Scientist: The target is a bacterial SEL1-like repeat protein: MRTSIVVISCVLLSANAALAQDCKDGLAAYATEDYPKAVTIFQPLAAKGDDCAQYQLGEMYMQGKGVPQDKARALELFKKAAAQGNQKAKLMAGFLERK

The starting minibinder is: QSEDEIMERLVQAFMKLDNLIYKLQNKESDNLSPSEREFIIEILEEMSDEIMELIEELLEESD

Folding the sequences together gives this model.
């Protein structure tokens, strides 16, 4: 009984660690200019509402890095991040809406 | 319009500054001591904040 609980807990902790990718993982890929990898990390995080990932993916769409340039999609992502209080995203959304 | 061009240049500088801060935080390709890295990051973050304020001012003036 007790051994089974410990094993289950270890498996759950390991699974959580594997699912605990965050914005910093995508930023590390971005910093090494591995843009396809950065996109694969940012996309699921942005879909889950991570404002950092929404901002970073928006920047990538705005510049066409790892994805074809799409300023409308960038603006959509920036607005989502801005709604969560991301100040950088608020600035970028304002910049794109002015244009 | 020169204001739009200036704003675009500020936005580009802001993005480059952000990227440099993240590269330093990830300790890539540098020979800096921990205290030197922290000092440089603090300076870069202050510059980033100043650029953000300038962008905000330009956006407000265009409203």

Colleague: Every structure here is computed, and each effect on binding is a judgement from the predicted interface rather than a measurement.

Scientist: What does S62->A do in the binder's second helix?

Colleague: The modelled interface is essentially unchanged. Serine hydrogen-bonds to the target's R98 and rests against it. Alanine keeps only the resting contact, so the bond seems dispensable. The starting sequence remains the best design so far.

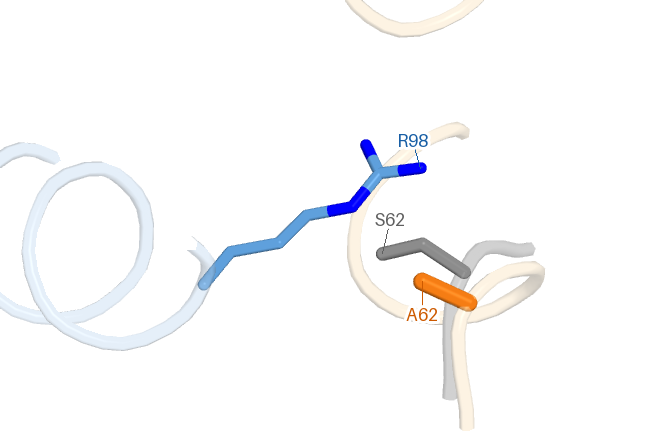
S62->A beside target R98, with the old side chain gray, the new one orange and target residues blue. Dashes in these pictures mark polar contacts in a single prediction; only those that persist from model to model count as bonds in the text.

Scientist: And the longer polar replacement S62->Q?

Colleague: Again, no real change is predicted. Glutamine lies against the target's R98 without serine's hydrogen bond, and its extra reach brings no apparent benefit. S62 stays.

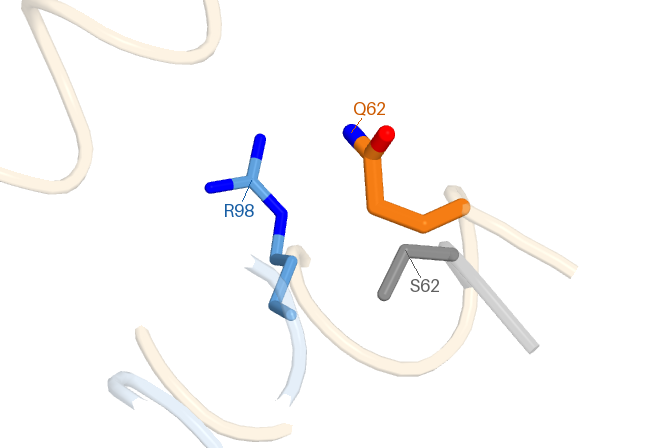
S62->Q beside target R98.

Scientist: What about D4->E, early in the first helix?

Colleague: The modelled interface holds level. Aspartate has no steady target contact, and the longer glutamate only grazes the target's K99, probably too lightly to matter. The replacement is not kept.

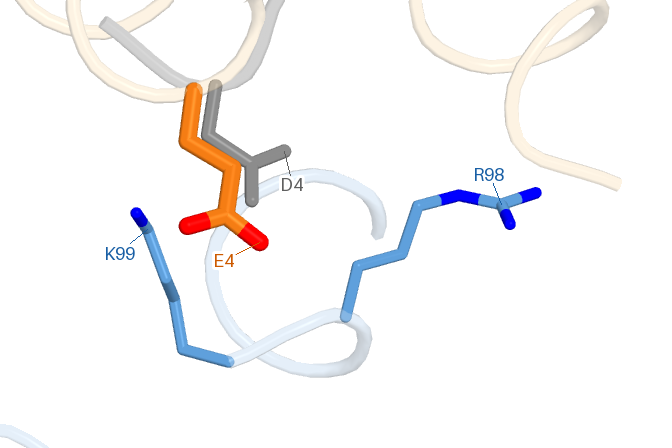
D4->E with target R98 and K99.

Scientist: How do M7->F, M15->A and D18->N fare together?

Colleague: They are predicted to destabilize the complex. Beforehand, M7 rests on the target's F95, M15 lies against its E59 and M62, and D18 forms a salt bridge with its K88. The new design has no reliable placement, so its contacts are unknown. Shortening M15 or removing the charge of D18 could hurt, as could a rigid ring at position 7, but these effects cannot be separated. All are dropped.

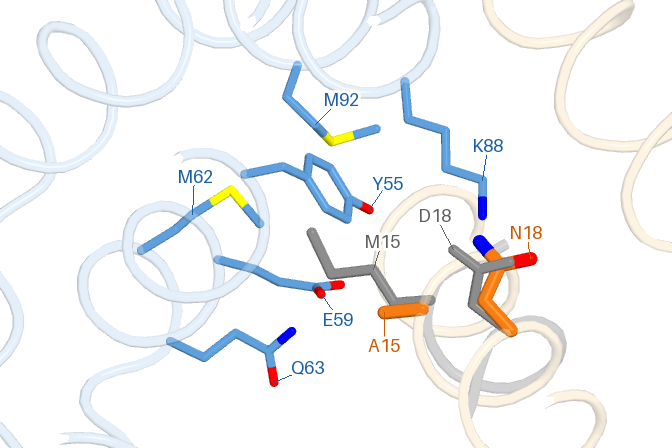
M15->A and D18->N with target Y55, E59, M62, K88 and M92.

Scientist: And M7->I alone?

Colleague: Predicted stability stays about the same. Isoleucine takes over methionine's contact with the target's F95, suggesting that either hydrophobic chain suits that ring. Elsewhere, binder L59 loses touch with target G94. The starting sequence is still the best design so far.

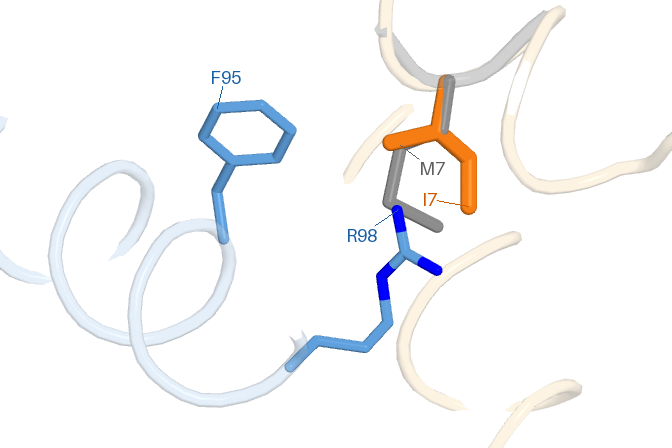
M7->I near target F95 and R98, with the old binder laid onto the new pose.

Scientist: What happens with D4->Q and F14->D?

Colleague: The modelled interface deteriorates. D4 has no steady partner to lose, whereas F14 lies against the target's K88 and M92. Trading that ring for a small charged group is the likelier cause, though it is not isolated and the new binding position is uncertain. Neither replacement stays.

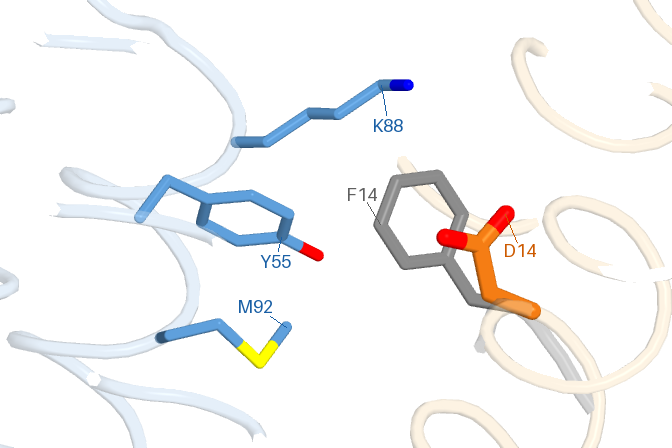
F14->D near target Y55, K88 and M92, with the variant laid onto the earlier design's pose.

Scientist: What about D4->E with D18->Y?

Colleague: This pair is predicted to destabilize the complex, and no dependable pose emerges. Since D4->E alone changes little, suspicion falls on the tyrosine. It gives up the salt bridge to the target's K88 and may be too bulky for the site. Both are discarded.

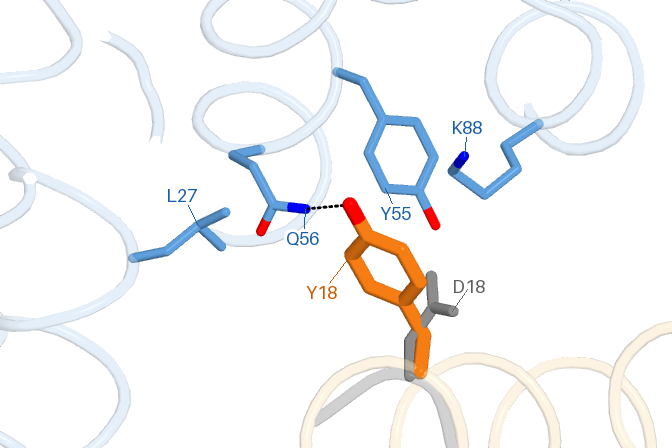
D18->Y with target L27, Y55, Q56 and K88.

Scientist: How does the design with M7->I, N19->D and L59->M do?

Colleague: The modelled interface improves, making this the best design so far. I7 keeps the contact with target F95, and D19 keeps the one with target Y30. In the second helix, L59 sits against the target's G94 and R98, while the more flexible M59 reaches F95 and R98, with a backbone hydrogen bond to the arginine. Binder M15, N26 and M52 also gain contacts with target M92, A31 and K88, respectively. M7->I is neutral alone, which points toward the other replacements or the combination.

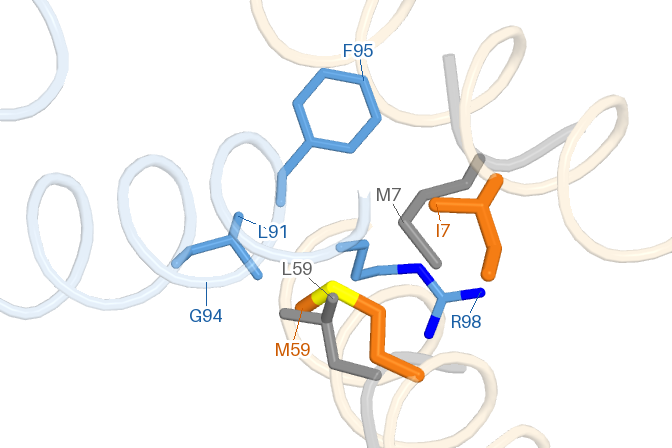
L59->M and M7->I with target L91, G94, F95 and R98.

Scientist: Building on that, what do E8->R, E56->Q and S62->G do?

Colleague: Together they leave predicted stability much as it is. E8 rests on the target's F95, which arginine only brushes. Glutamine lies against target L91 just as E56 does. Glycine loses serine's hydrogen bond to target R98, and binder D63 loses its salt bridge to the same residue. Those polar links again look dispensable, but the replacements are not adopted.

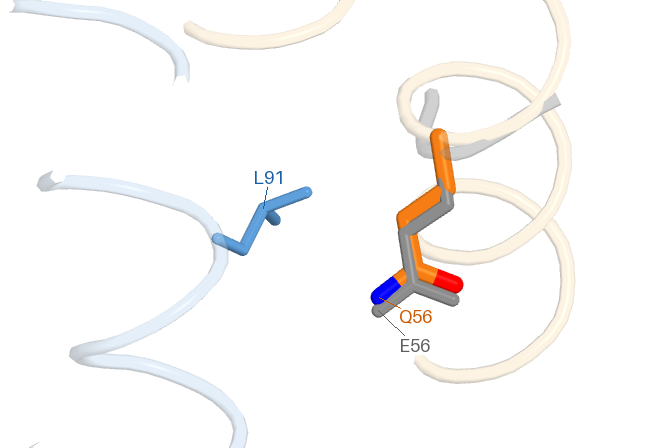
E56->Q beside target L91.

Scientist: And I55->Y in the binder's second helix?

Colleague: The modelled interface deteriorates sharply. Isoleucine nestles against the target's L91, a natural pairing of aliphatic side chains. With tyrosine, the binder cannot be placed with confidence. Its long ring and hydroxyl plausibly do not fit the space, so I55 stays.

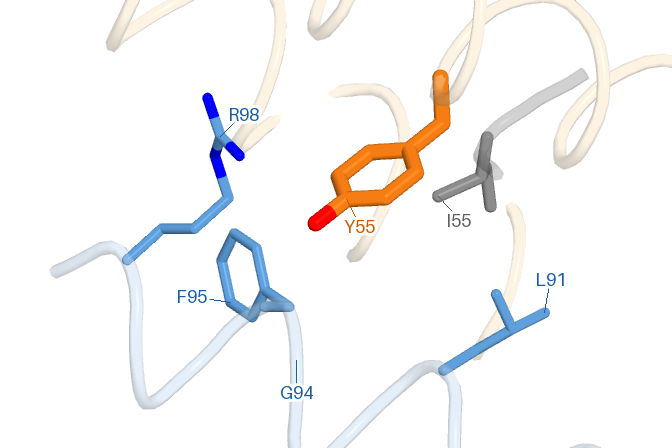
Binder I55->Y with target L91, G94, F95 and R98.

Scientist: What does F14->I do?

Colleague: It makes little predicted difference. Phenylalanine covers the target's K88, L91 and M92, while isoleucine only skims L91 and M92. Binder D18 also loses a hydrogen bond to target Y55. The thinner contacts don't explain the level result, though set beside the design containing F14->D, it suggests that being hydrophobic matters more here than being aromatic. F14 is retained.

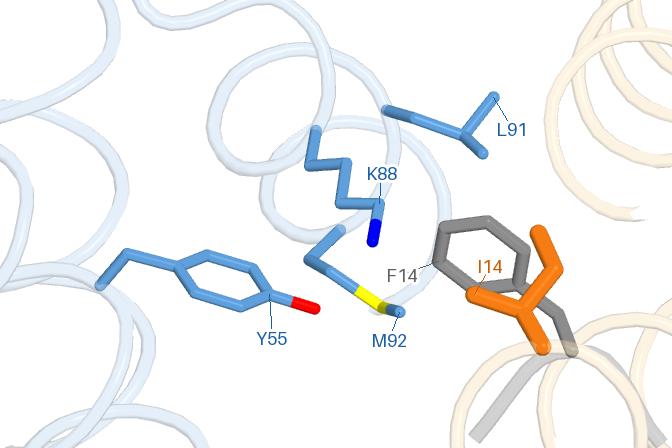
F14->I with target Y55, K88, L91 and M92.

Scientist: What about shortening a side chain with E8->D?

Colleague: The modelled interface neither improves nor deteriorates appreciably. Aspartate keeps the contact with target F95 and adds a salt bridge to K99. That lysine ends the target chain, where a charge pair may be too exposed to add much. E8 stays.

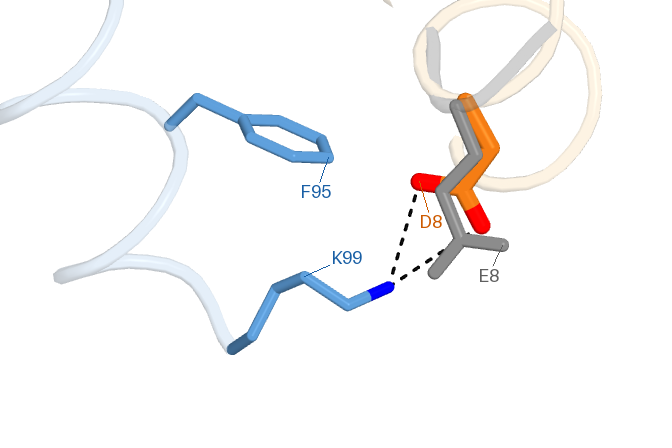
E8->D with target F95 and K99.

Scientist: And N26->F, toward the far end of the first helix?

Colleague: That is predicted to stabilize the complex, and it becomes the best design so far. Asparagine touches the target's A28 and A31, whereas phenylalanine spreads over K24, L27 and A28. The ring probably buries more nonpolar surface, including the lysine's hydrocarbon stem. The gain comes even though binder D63 loses its salt bridge to target R98.

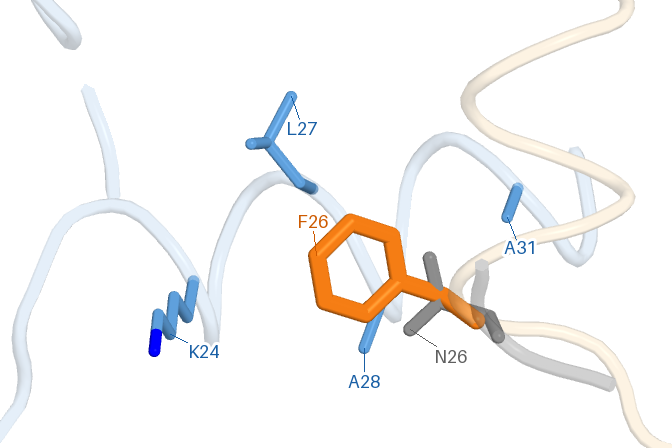
N26->F with target K24, L27, A28 and A31.

Scientist: What does S35->E do in the second helix?

Colleague: Predicted stability hardly moves. Neither serine nor glutamate has a steady contact with the target. The distant salt bridge between binder D63 and target R98 returns without evident benefit, and S35 is kept.

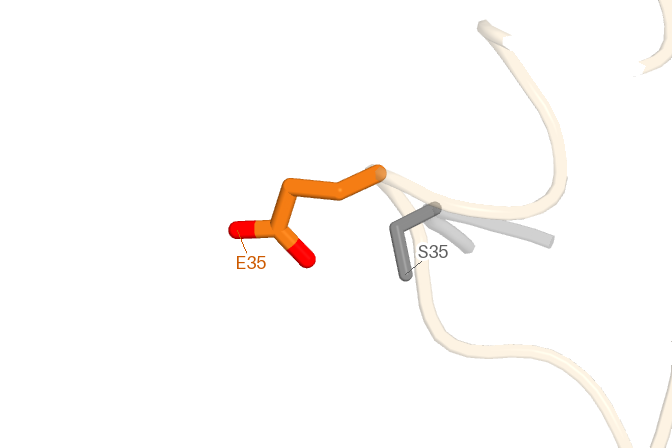
S35->E, with no target residue close enough to be drawn.

Scientist: How about D4->E with D18->H?

Colleague: The modelled interface improves, and both replacements enter the best design so far. By now D4 forms a salt bridge with the target's R98, and glutamate extends this to K99. D18 hydrogen-bonds to target Y55 and pairs with K88, but also sits near the negatively charged target E59. Histidine trades those interactions for a contact along K88. It may relieve the repulsion while fitting better than the larger tyrosine. D4->E alone is neutral in the starting design, but its contacts differ here, so histidine cannot take sole credit.

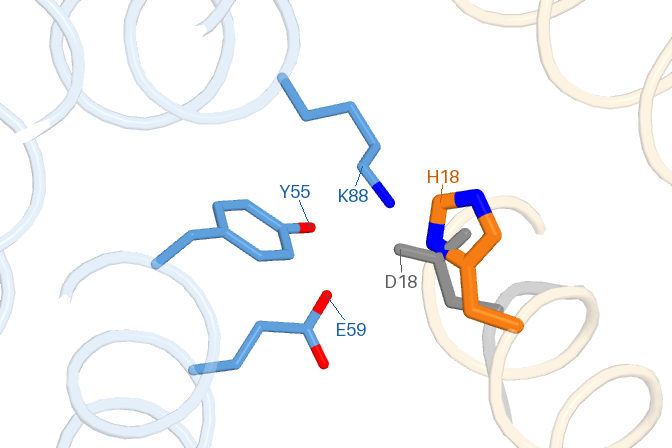
D18->H with target Y55, E59 and K88.

Scientist: And Y22->V in the first helix?

Colleague: The prediction is a more stable complex, so valine is kept. Tyrosine lies against the target's L27, Y30 and Q56, hydrogen-bonding to the glutamine. Valine retains only L27 and Y30, but binder H18 now settles against target Y55 and takes up a hydrogen bond to Q56. Binder D19 is also no longer close to the like charge of target E59, while binder F26 loses a contact with target A31. The smaller side chain seems to give its neighbours room to fit better.

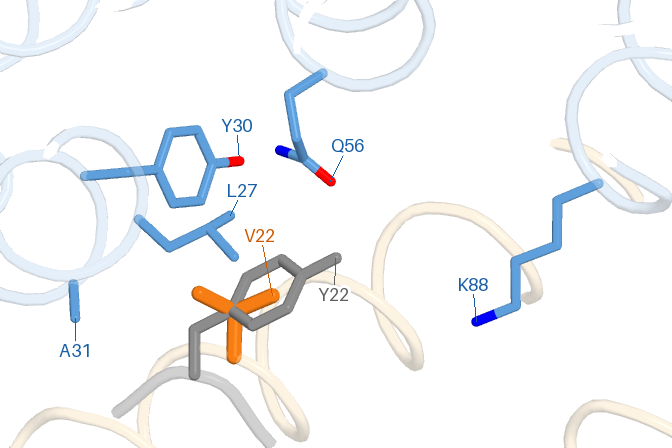
Y22->V with target L27, Y30, A31, Q56 and K88.

Scientist: Which design is best overall?

Colleague: The one carrying D4->E, M7->I, D18->H, N19->D, Y22->V, N26->F and L59->M. Its interface is confidently modelled, and it is predicted to form a far more stable complex than the starting design.

Its sequence is: QSEEEIIERLVQAFMKLHDLIVKLQFKESDNLSPSEREFIIEILEEMSDEIMELIEELMEESD

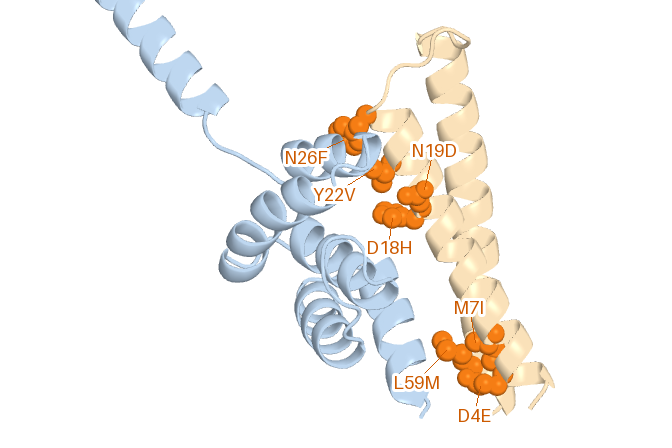
The whole final complex, with the target pale blue, the binder pale orange and side chains that differ from the start as orange spheres.

Scientist: So what does this target want from a binder?

Colleague: The predictions favor hydrophobic cover over the target's L91, M92 and F95, supplied by binder I7, V11, F14, M15, M52, I55 and M59. Positions 7 and 14 accept isoleucine, and position 55 prefers it strongly to tyrosine. At a second patch, around target K24, L27, A28 and Y30, they favor a small hydrophobic residue at binder position 22 and an aromatic ring at 26.

Between the patches, the favored design has a histidine at 18, hydrogen-bonding to target Q56 and K88. Binder D19 and K23 pair with target K65 and E33, though neither is tested alone. Changes to polar contacts with target R98 and K99, from binder positions 4, 8, 62 and 63, show little effect of their own.

The clearest thing to avoid is tyrosine at binder position 55. With less certainty, the predictions also discourage tyrosine at 18, aspartate at 14, and the combination of M7->F, M15->A and D18->N.